Reading a nanobody's interface with a helix-turn-helix protein

The starting design is a nanobody that rests all three CDR loops, plus a little framework, against helices and loops of its target, a helix-turn-helix protein from Bacteroidota. All structures and binding outcomes here are computed estimates, not measurements.

Target, possibly one domain of the protein: MDRLQNRSGVLQAVIDDIHQSNGQLSISKLAERNSISIRQLERNFKTHVGITPKEYSNIVRFQNALAAIKSPDMKRSLLDIAFEYGYYDHSHLTNEIKRNTGLSPSQL

Starting design: EVQLVESGGGLVKPGGSLRLSCAASGFTLEYKTMAWFRQAPGKEREFVSAIDSDDITYYADSVKGRFTISRDNAKNSLYLQMNSLRAEDTAVYYCAAVVDGAEVDIPENWRVWGQGTLVTVSS

Backbone model:
Amino acid sequence: MDRLQNRSGVLQAVIDDIHQSNGQLSISKLAERNSISIRQLERNFKTHVGITPKEYSNIVRFQNALAAIKSPDMKRSLLDIAFEYGYYDHSHLTNEIKRNTGLSPSQL
Amino acid sequence: EVQLVESGGGLVKPGGSLRLSCAASGFTLEYKTMAWFRQAPGKEREFVSAIDSDDITYYADSVKGRFTISRDNAKNSLYLQMNSLRAEDTAVYYCAAVVDGAEVDIPENWRVWGQGTLVTVSS
């Protein structure tokens, strides 16, 4: 284990994994893929990002789900988008939209 | 659209083997908990096996040691290798998917279902 490798390089690799997976990888999987402990991952995010890796992942997931809702592609239902981006159900995604935007999906 | 399509069912003699496949579309199978359920004629649908997004596997007691669940993320596909098949394994086998955190052995928690593939174990 090379603990002297660039910490910003490992953090960037984790951030890249979060974006590439649209925020859907578990924290344990993020740590495993990047050969660091969950504790080190949490600490790195707290120190350098200011929020937890889970909070960061949830933001990325929401941003991708919102972009999908706003897309002119009318083939995907809100239920399909919720499932695709890892929301438990339609209500979970609707509540996240309202919490983050103040609007219902139909008002977007 | 979100879909699961099973294949690989058929007629096999007791003691034989089959490999079931389930192709997913409209979502990334890797990030979900995936399962196999089965339903014999006149019986309730029952849990067979699951694999979660961290690759932790679960098996019903009746199939442990004989069946192996796996997935191929590159092909977005789930598999069930069935060995040492018995007459009581005769059923329609369903592929299912849910967001992680659901209790795996409760069918009502599963959001997406395939149409099923028939496995018949008979001399």

Numbering is sequential along each chain, and residues are the binder's unless marked as the target's. Val2, Phe27, Lys32, Val99, Arg111 and Val112 gather around target Phe83. Tyr31 and Asp54 meet the target stretch from Ser21 to Ser28, while Glu30 and Asp55 form salt bridges with target Arg33 and Lys29, respectively. Each round alters the working design, the best so far.

Round 1. Lys32 in CDR1 hydrogen-bonds to target Gln24 and the backbone of target Phe83 and Glu84. Does K32F compromise recognition?

Prediction: No, recognition is about the same, and Lys32 stays. Phenylalanine loses the hydrogen bonds but lies against target Phe83, Glu84 and Gly86, so added packing may offset the loss.

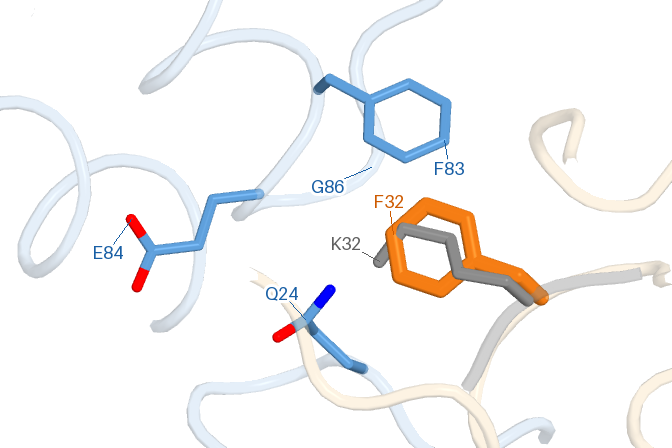
K32F, with the old side chain gray, the new one orange, and target Gln24, Phe83, Glu84 and Gly86 blue. These views use one predicted model apiece and draw its polar contacts as dashes; the description keeps to bonds found in a majority of the models.

Round 2. Ser53 in CDR2 grazes target Lys29. Is binding increased, decreased or unchanged by S53N?

Prediction: Greatly decreased, with no reliable bound arrangement. So slight an original contact does not explain the loss.

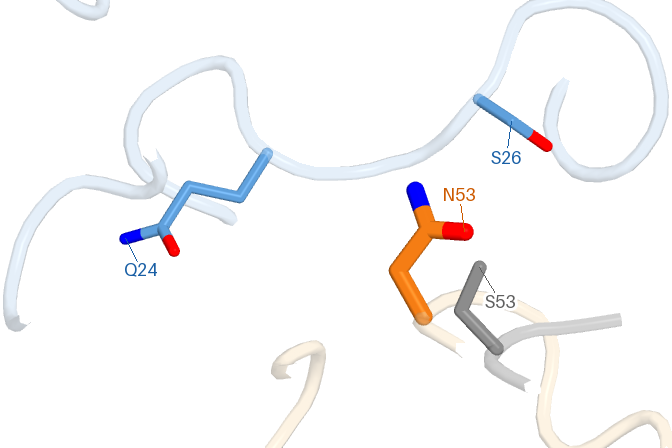
S53N near target Gln24 and Ser26.

Round 3. Phe27 rests on target Phe83 and Tyr31 on target Ser21, Gln24 and Leu25. Ser53 grazes target Lys29, and Asp54 hydrogen-bonds to target Ser26 and Ser28. What is expected of F27P, Y31G, S53G and D54S together?

Prediction: Likely much impaired relative to the working design. The binder's placement becomes uncertain. Removing two aromatic rings probably costs packing, though no change is isolated.

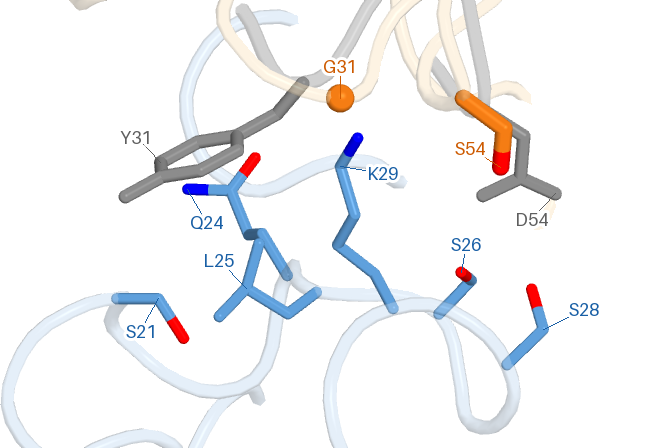
Y31G and D54S laid onto the earlier pose, near target Gln24, Leu25 and Ser26.

Round 4. Lys32 bonds to target Gln24 and target backbone, and Ser53 grazes target Lys29. In CDR3, Val98 brushes target Phe83, while Val99 covers target Phe83, Gly86 and Tyr88. Does binding go down after K32Y, S53N, V98T and V99P?

Prediction: No, it goes up, and all four changes carry forward. Tyr32 preserves lysine's contacts, and Pro99 sits on target Phe83 and Gly86. Asn53 lightly touches target Ser26 and Lys29, as Thr98 does target Phe83 and Tyr88. Tyrosine offers both a ring and hydrogen bonding, and proline may steady CDR3, but neither can be credited alone. Asn53, harmful by itself, appears tolerable in this company.

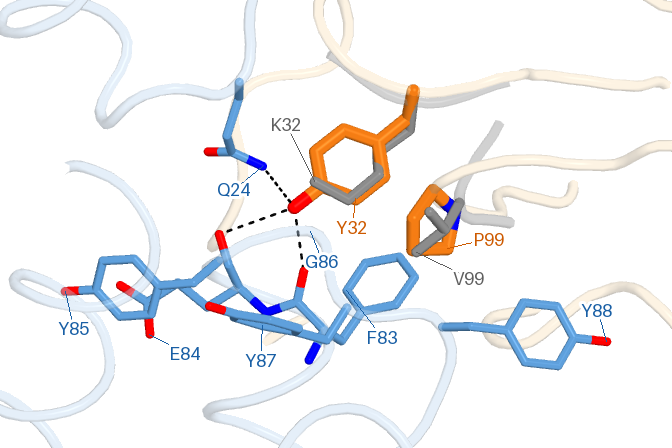
K32Y and V99P near target Gln24, Phe83, Gly86 and Tyr88.

Round 5. Tyr31 in CDR1 lies across target Ser21, Gln24 and Leu25. Does Y31N give the target a stronger partner?

Prediction: No, a far weaker one, without a dependable pose. The small amide probably cannot replace the ring's broad, flat contact.

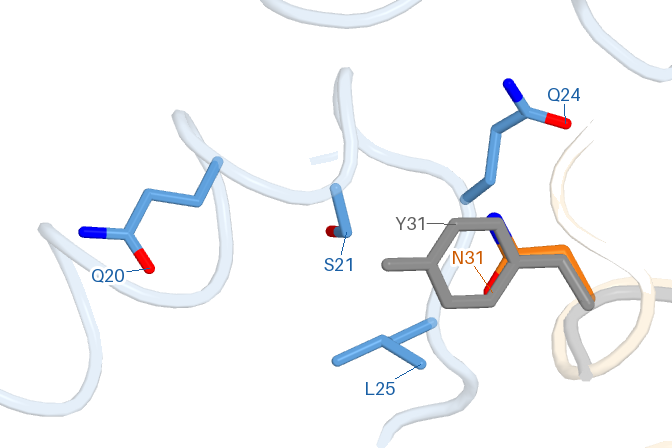
Y31N near target Ser21, Gln24 and Leu25.

Round 6. Tyr31 and Tyr32 both engage target Gln24, while Ala97 and Asp100 in CDR3 skim target Phe83 and Tyr88, respectively. What do Y31R, Y32E, A97N and D100N do to the interaction?

Prediction: They loosen it severely, leaving no clear placement. Trading two interface rings for flexible, charged side chains is a plausible cause.

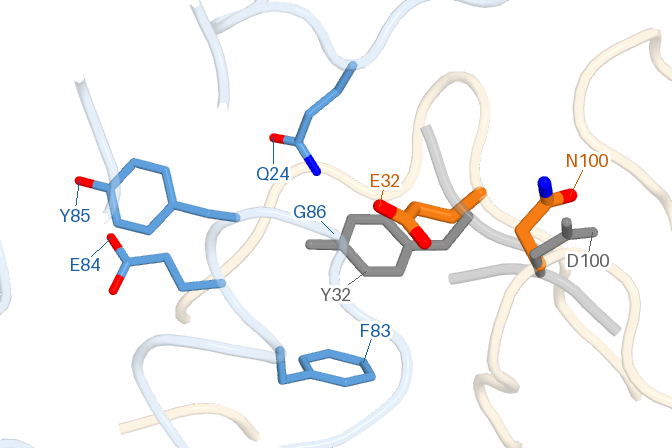
Y32E and D100N laid onto the earlier pose, with target Gln24, Phe83 and Glu84.

Round 7. Tyr31 covers target Leu25 and Val112 meets target Phe83. In CDR2, Asp54 bonds to target Ser26 and Ser28, and Asp55 pairs with target Lys29. Do Y31W, D54Y, D55I and V112G compromise recognition?

Prediction: Yes, badly, and no convincing complex forms. Isoleucine cannot make the salt bridge and glycine has no side chain to pack, either of which could contribute.

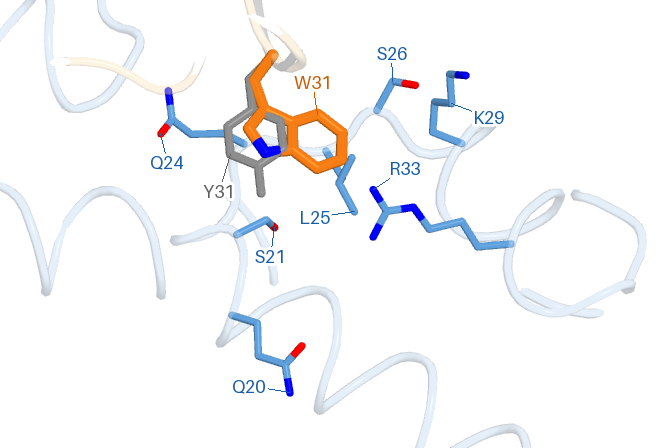
Y31W laid onto the earlier pose, near target Ser21, Gln24 and Leu25.

Round 8. Gly26 skims target Glu84, Phe27 meets target Phe83, Tyr31 covers target Leu25, and Asp54 bonds to target Ser26 and Ser28. How would you classify binding after G26K, F27N, Y31W and D54E?

Prediction: Sharply decreased, with the pose unresolved. Position 31 stays aromatic and 54 acidic, but the larger replacements may fit poorly, and the Phe27 ring is gone too.

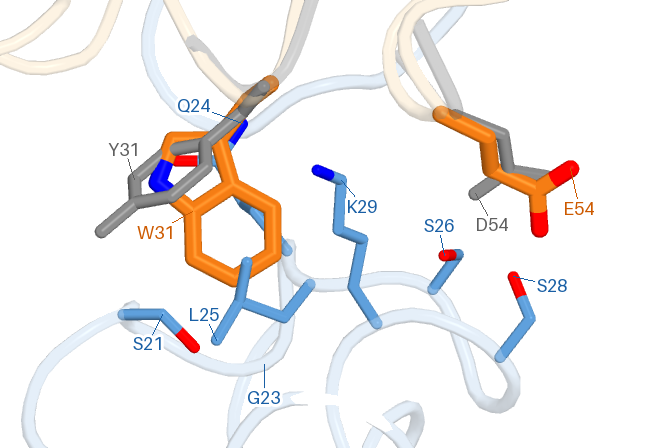
Y31W and D54E laid onto the earlier pose, near target Gln24, Ser26 and Ser28.

Round 9. Thr98 has only glancing contact with target Phe83 and Tyr88. What outcome is expected from T98V?

Prediction: Likely improved, and the working design takes back its original valine. Val98 now packs against target Tyr88. A methyl in place of a hydroxyl presumably suits that aromatic surface, suggesting that round 4 gains despite its threonine.

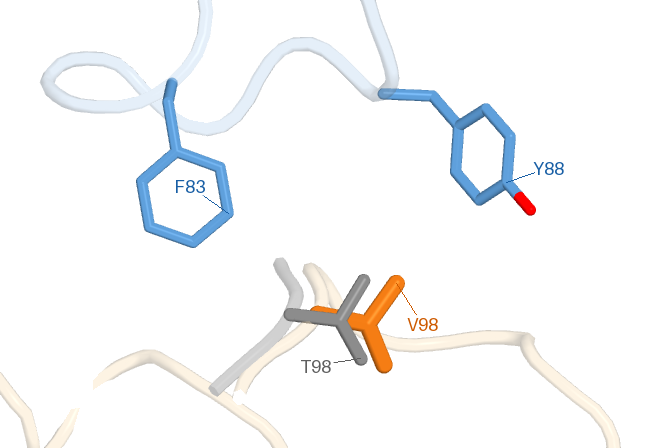
T98V near target Phe83 and Tyr88.

Round 10. Ala97 skims target Phe83. Arg111 in CDR3 lies against target Phe83 and Tyr88, hydrogen-bonding to the latter. Does binding fall with A97D and R111G?

Prediction: Yes, steeply, and no trustworthy pose remains. Glycine removes arginine's long packing surface, while aspartate may put a charge in nonpolar surroundings.

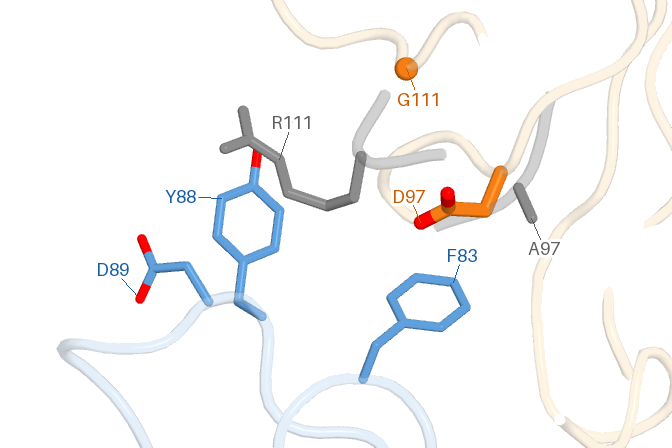
R111G and A97D laid onto the earlier pose, near target Phe83, Tyr88 and Asp89.

Round 11. Tyr31 covers target Leu25, Asp54 bonds to target Ser26 and Ser28, the Asn109 backbone bonds to target Tyr88, and Val112 meets target Phe83. Do Y31Q, D54N, N109V and V112I make a stronger partner?

Prediction: No, a much weaker one that cannot be placed reliably. Round 5 makes the loss of Tyr31 a suspect, though the other changes may matter.

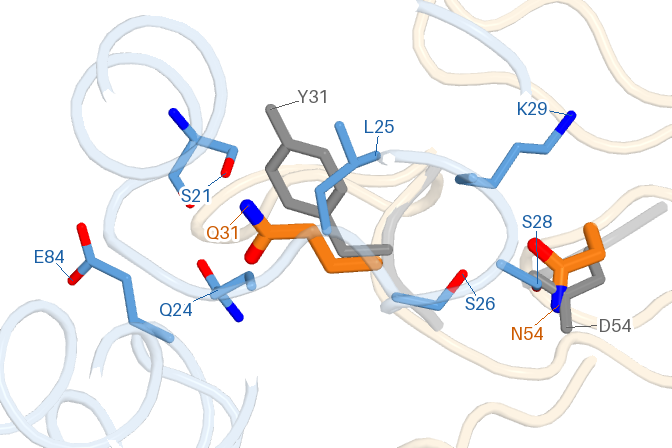
D54N and Y31Q laid onto the earlier pose, near target Gln24, Ser26 and Ser28.

Round 12. Asp100 and Ala102 in CDR3 make no lasting target contact. What do D100P and A102V do to the interaction?

Prediction: They tighten it, and both join the working design. Val102 reaches target Tyr88, while Pro100 still has no consistent contact. Extra nonpolar packing, a stiffer loop or both could account for the gain.

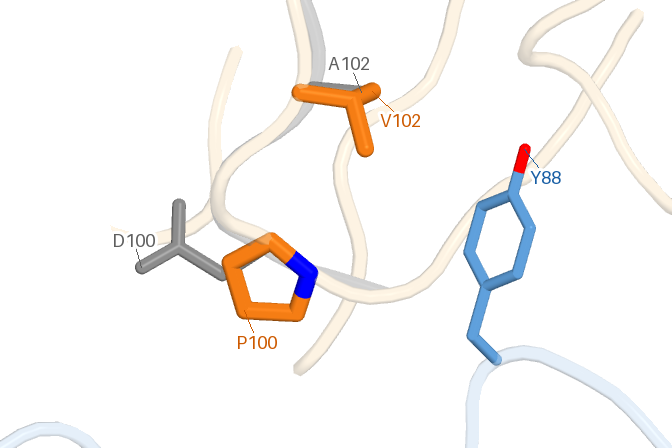
A102V and D100P with target Tyr88.

Round 13. Phe27 rests on target Phe83, and Arg111 on target Phe83 and Tyr88. Do F27Y and R111K compromise recognition?

Prediction: Yes, recognition suffers. Both new residues still meet target Phe83, but Lys111 does not pack against target Tyr88, and the Asn109 backbone bond to that residue disappears. Arginine's flat guanidinium group may support this region better than lysine's amine.

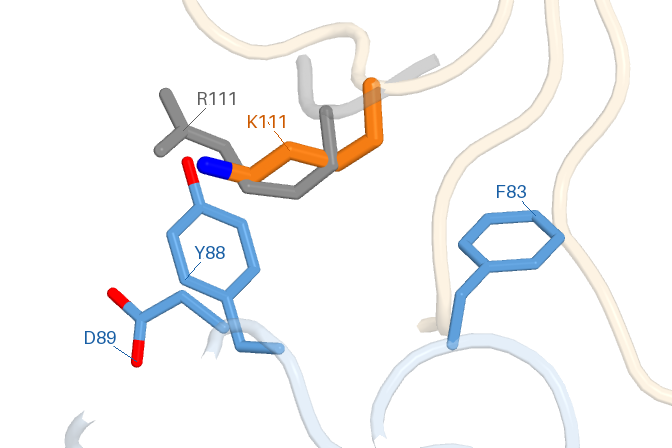
R111K near target Phe83, Tyr88 and Asp89.

Round 14. Asn53 brushes target Ser26 and Lys29, and Ala97 skims target Phe83. Is binding increased, decreased or unchanged by N53Y and A97L?

Prediction: Greatly decreased, with no settled arrangement. The faint original contacts explain little, though the larger side chains may lack room.

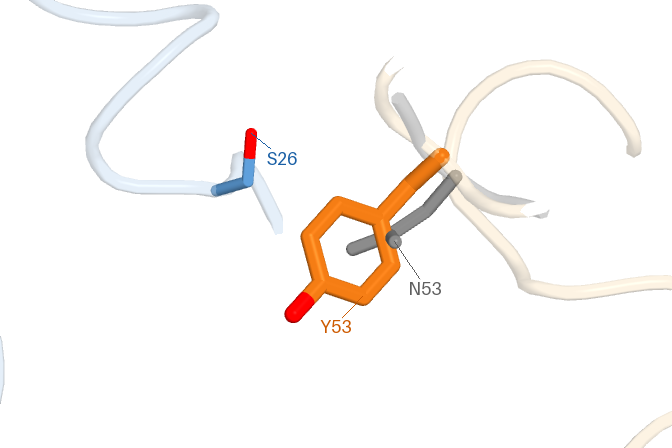
N53Y near target Ser26.

Round 15. Tyr32 now hydrogen-bonds to target Gln24 and the backbone of target Phe83, Glu84 and Gly86. Asp55 pairs with target Lys29. What is expected of Y32N with D55L?

Prediction: Likely severely impaired, with the pose in doubt. Asparagine is probably too short to span tyrosine's partners, and leucine cannot complement a positive charge.

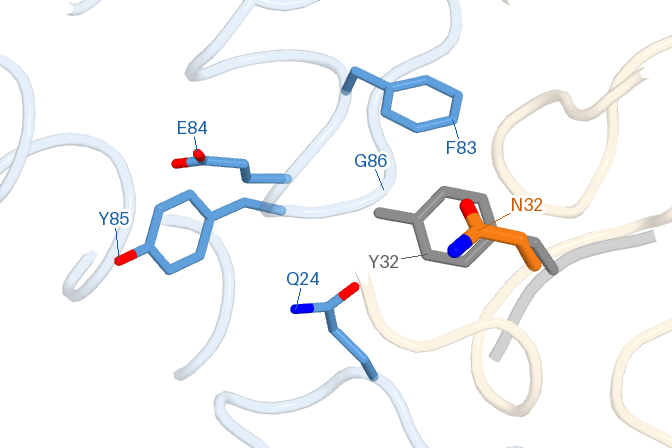
Y32N near target Gln24, Phe83, Glu84 and Gly86.

Round 16. Tyr31 and Tyr32 engage target Gln24, Asp54 bonds to target Ser26, and Arg111 spans target Phe83 and Tyr88. Does binding drop after Y31R, Y32T, D54E and R111W?

Prediction: Yes, a long way, and no credible pose emerges. Contacts in all three loops are altered at once, so the cause cannot be singled out.

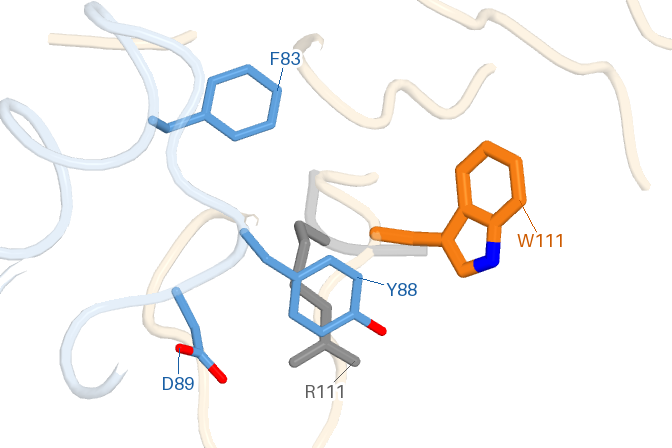
R111W laid onto the earlier pose, near target Phe83, Tyr88 and Asp89.

Round 17. Gly26 and Ala97 skim target Glu84 and Phe83, respectively. The Asn109 backbone bonds to target Tyr88, and Val112 meets target Phe83. Do G26H, A97Q, N109M and V112Y yield a stronger partner?

Prediction: No, a far weaker one of uncertain placement. Added bulk may crowd the surroundings of target Phe83.

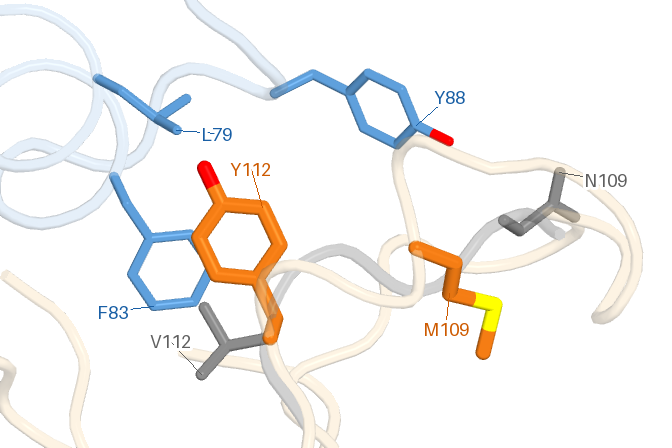
V112Y and N109M laid onto the earlier pose, near target Leu79, Phe83 and Tyr88.

Round 18. Tyr32 links target Gln24 to target backbone around Phe83. Val102 and the Asn109 backbone engage target Tyr88, while Trp110 has no regular contact. What do Y32P, V102A, N109P and W110Y do to the interaction?

Prediction: They loosen it greatly, leaving no well-defined complex. Proline cannot reproduce tyrosine's hydrogen bonds, and the two new prolines may distort their loops.

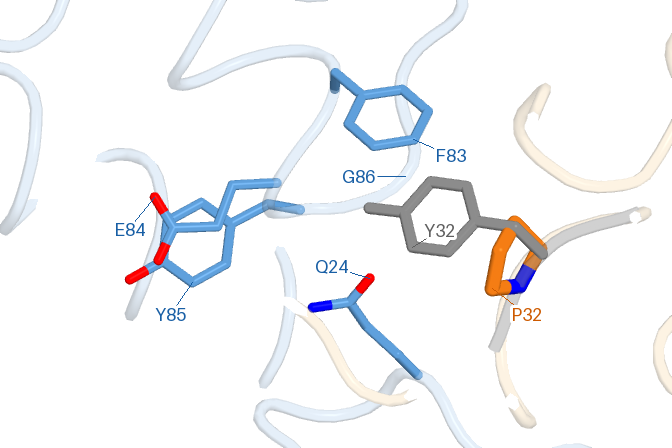
Y32P near target Gln24, Phe83, Glu84 and Gly86.

The best design overall is that of round 12, carrying K32Y, S53N, V99P, D100P and A102V. It is predicted to bind far better than the start, with moderate confidence in its interface.

Final design: EVQLVESGGGLVKPGGSLRLSCAASGFTLEYYTMAWFRQAPGKEREFVSAIDNDDITYYADSVKGRFTISRDNAKNSLYLQMNSLRAEDTAVYYCAAVPPGVEVDIPENWRVWGQGTLVTVSS

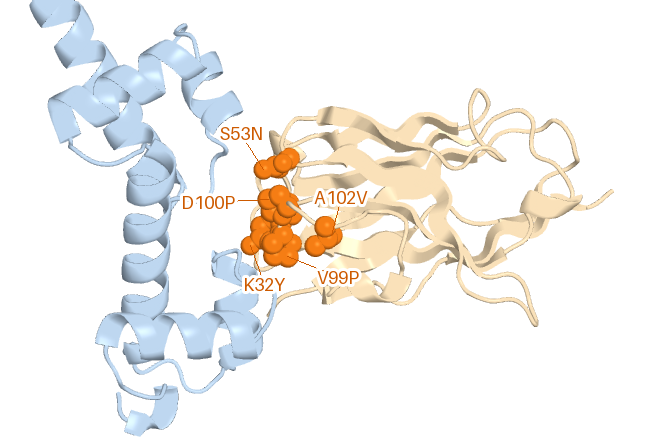
The final complex, with the target pale blue, the binder pale orange, and side chains that differ from the start as orange spheres.

The predictions favor a binder that surrounds two target rings. Val2, Phe27, Tyr32 and Val112 pack around target Phe83, the compact, nonpolar Val98 and Val102 meet target Tyr88, and Pro99 and Arg111 touch both. They also favor tyrosine at 31 to cover target Ser21, Gln24 and Leu25, and a long or aromatic side chain at 32, where tyrosine both packs and hydrogen-bonds. The best design keeps acids at 30, 54 and 55, facing target Arg33, Ser26 and Lys29, though none is tested alone.

The predictions discourage giving up the Tyr31 ring or putting polar threonine at 98, and they accept Asn53 only in combination. More tentatively, since these changes come in groups, they argue against shortening residue 32, enlarging Ala97, or replacing Phe27, Arg111, Val112 or the CDR2 aspartates.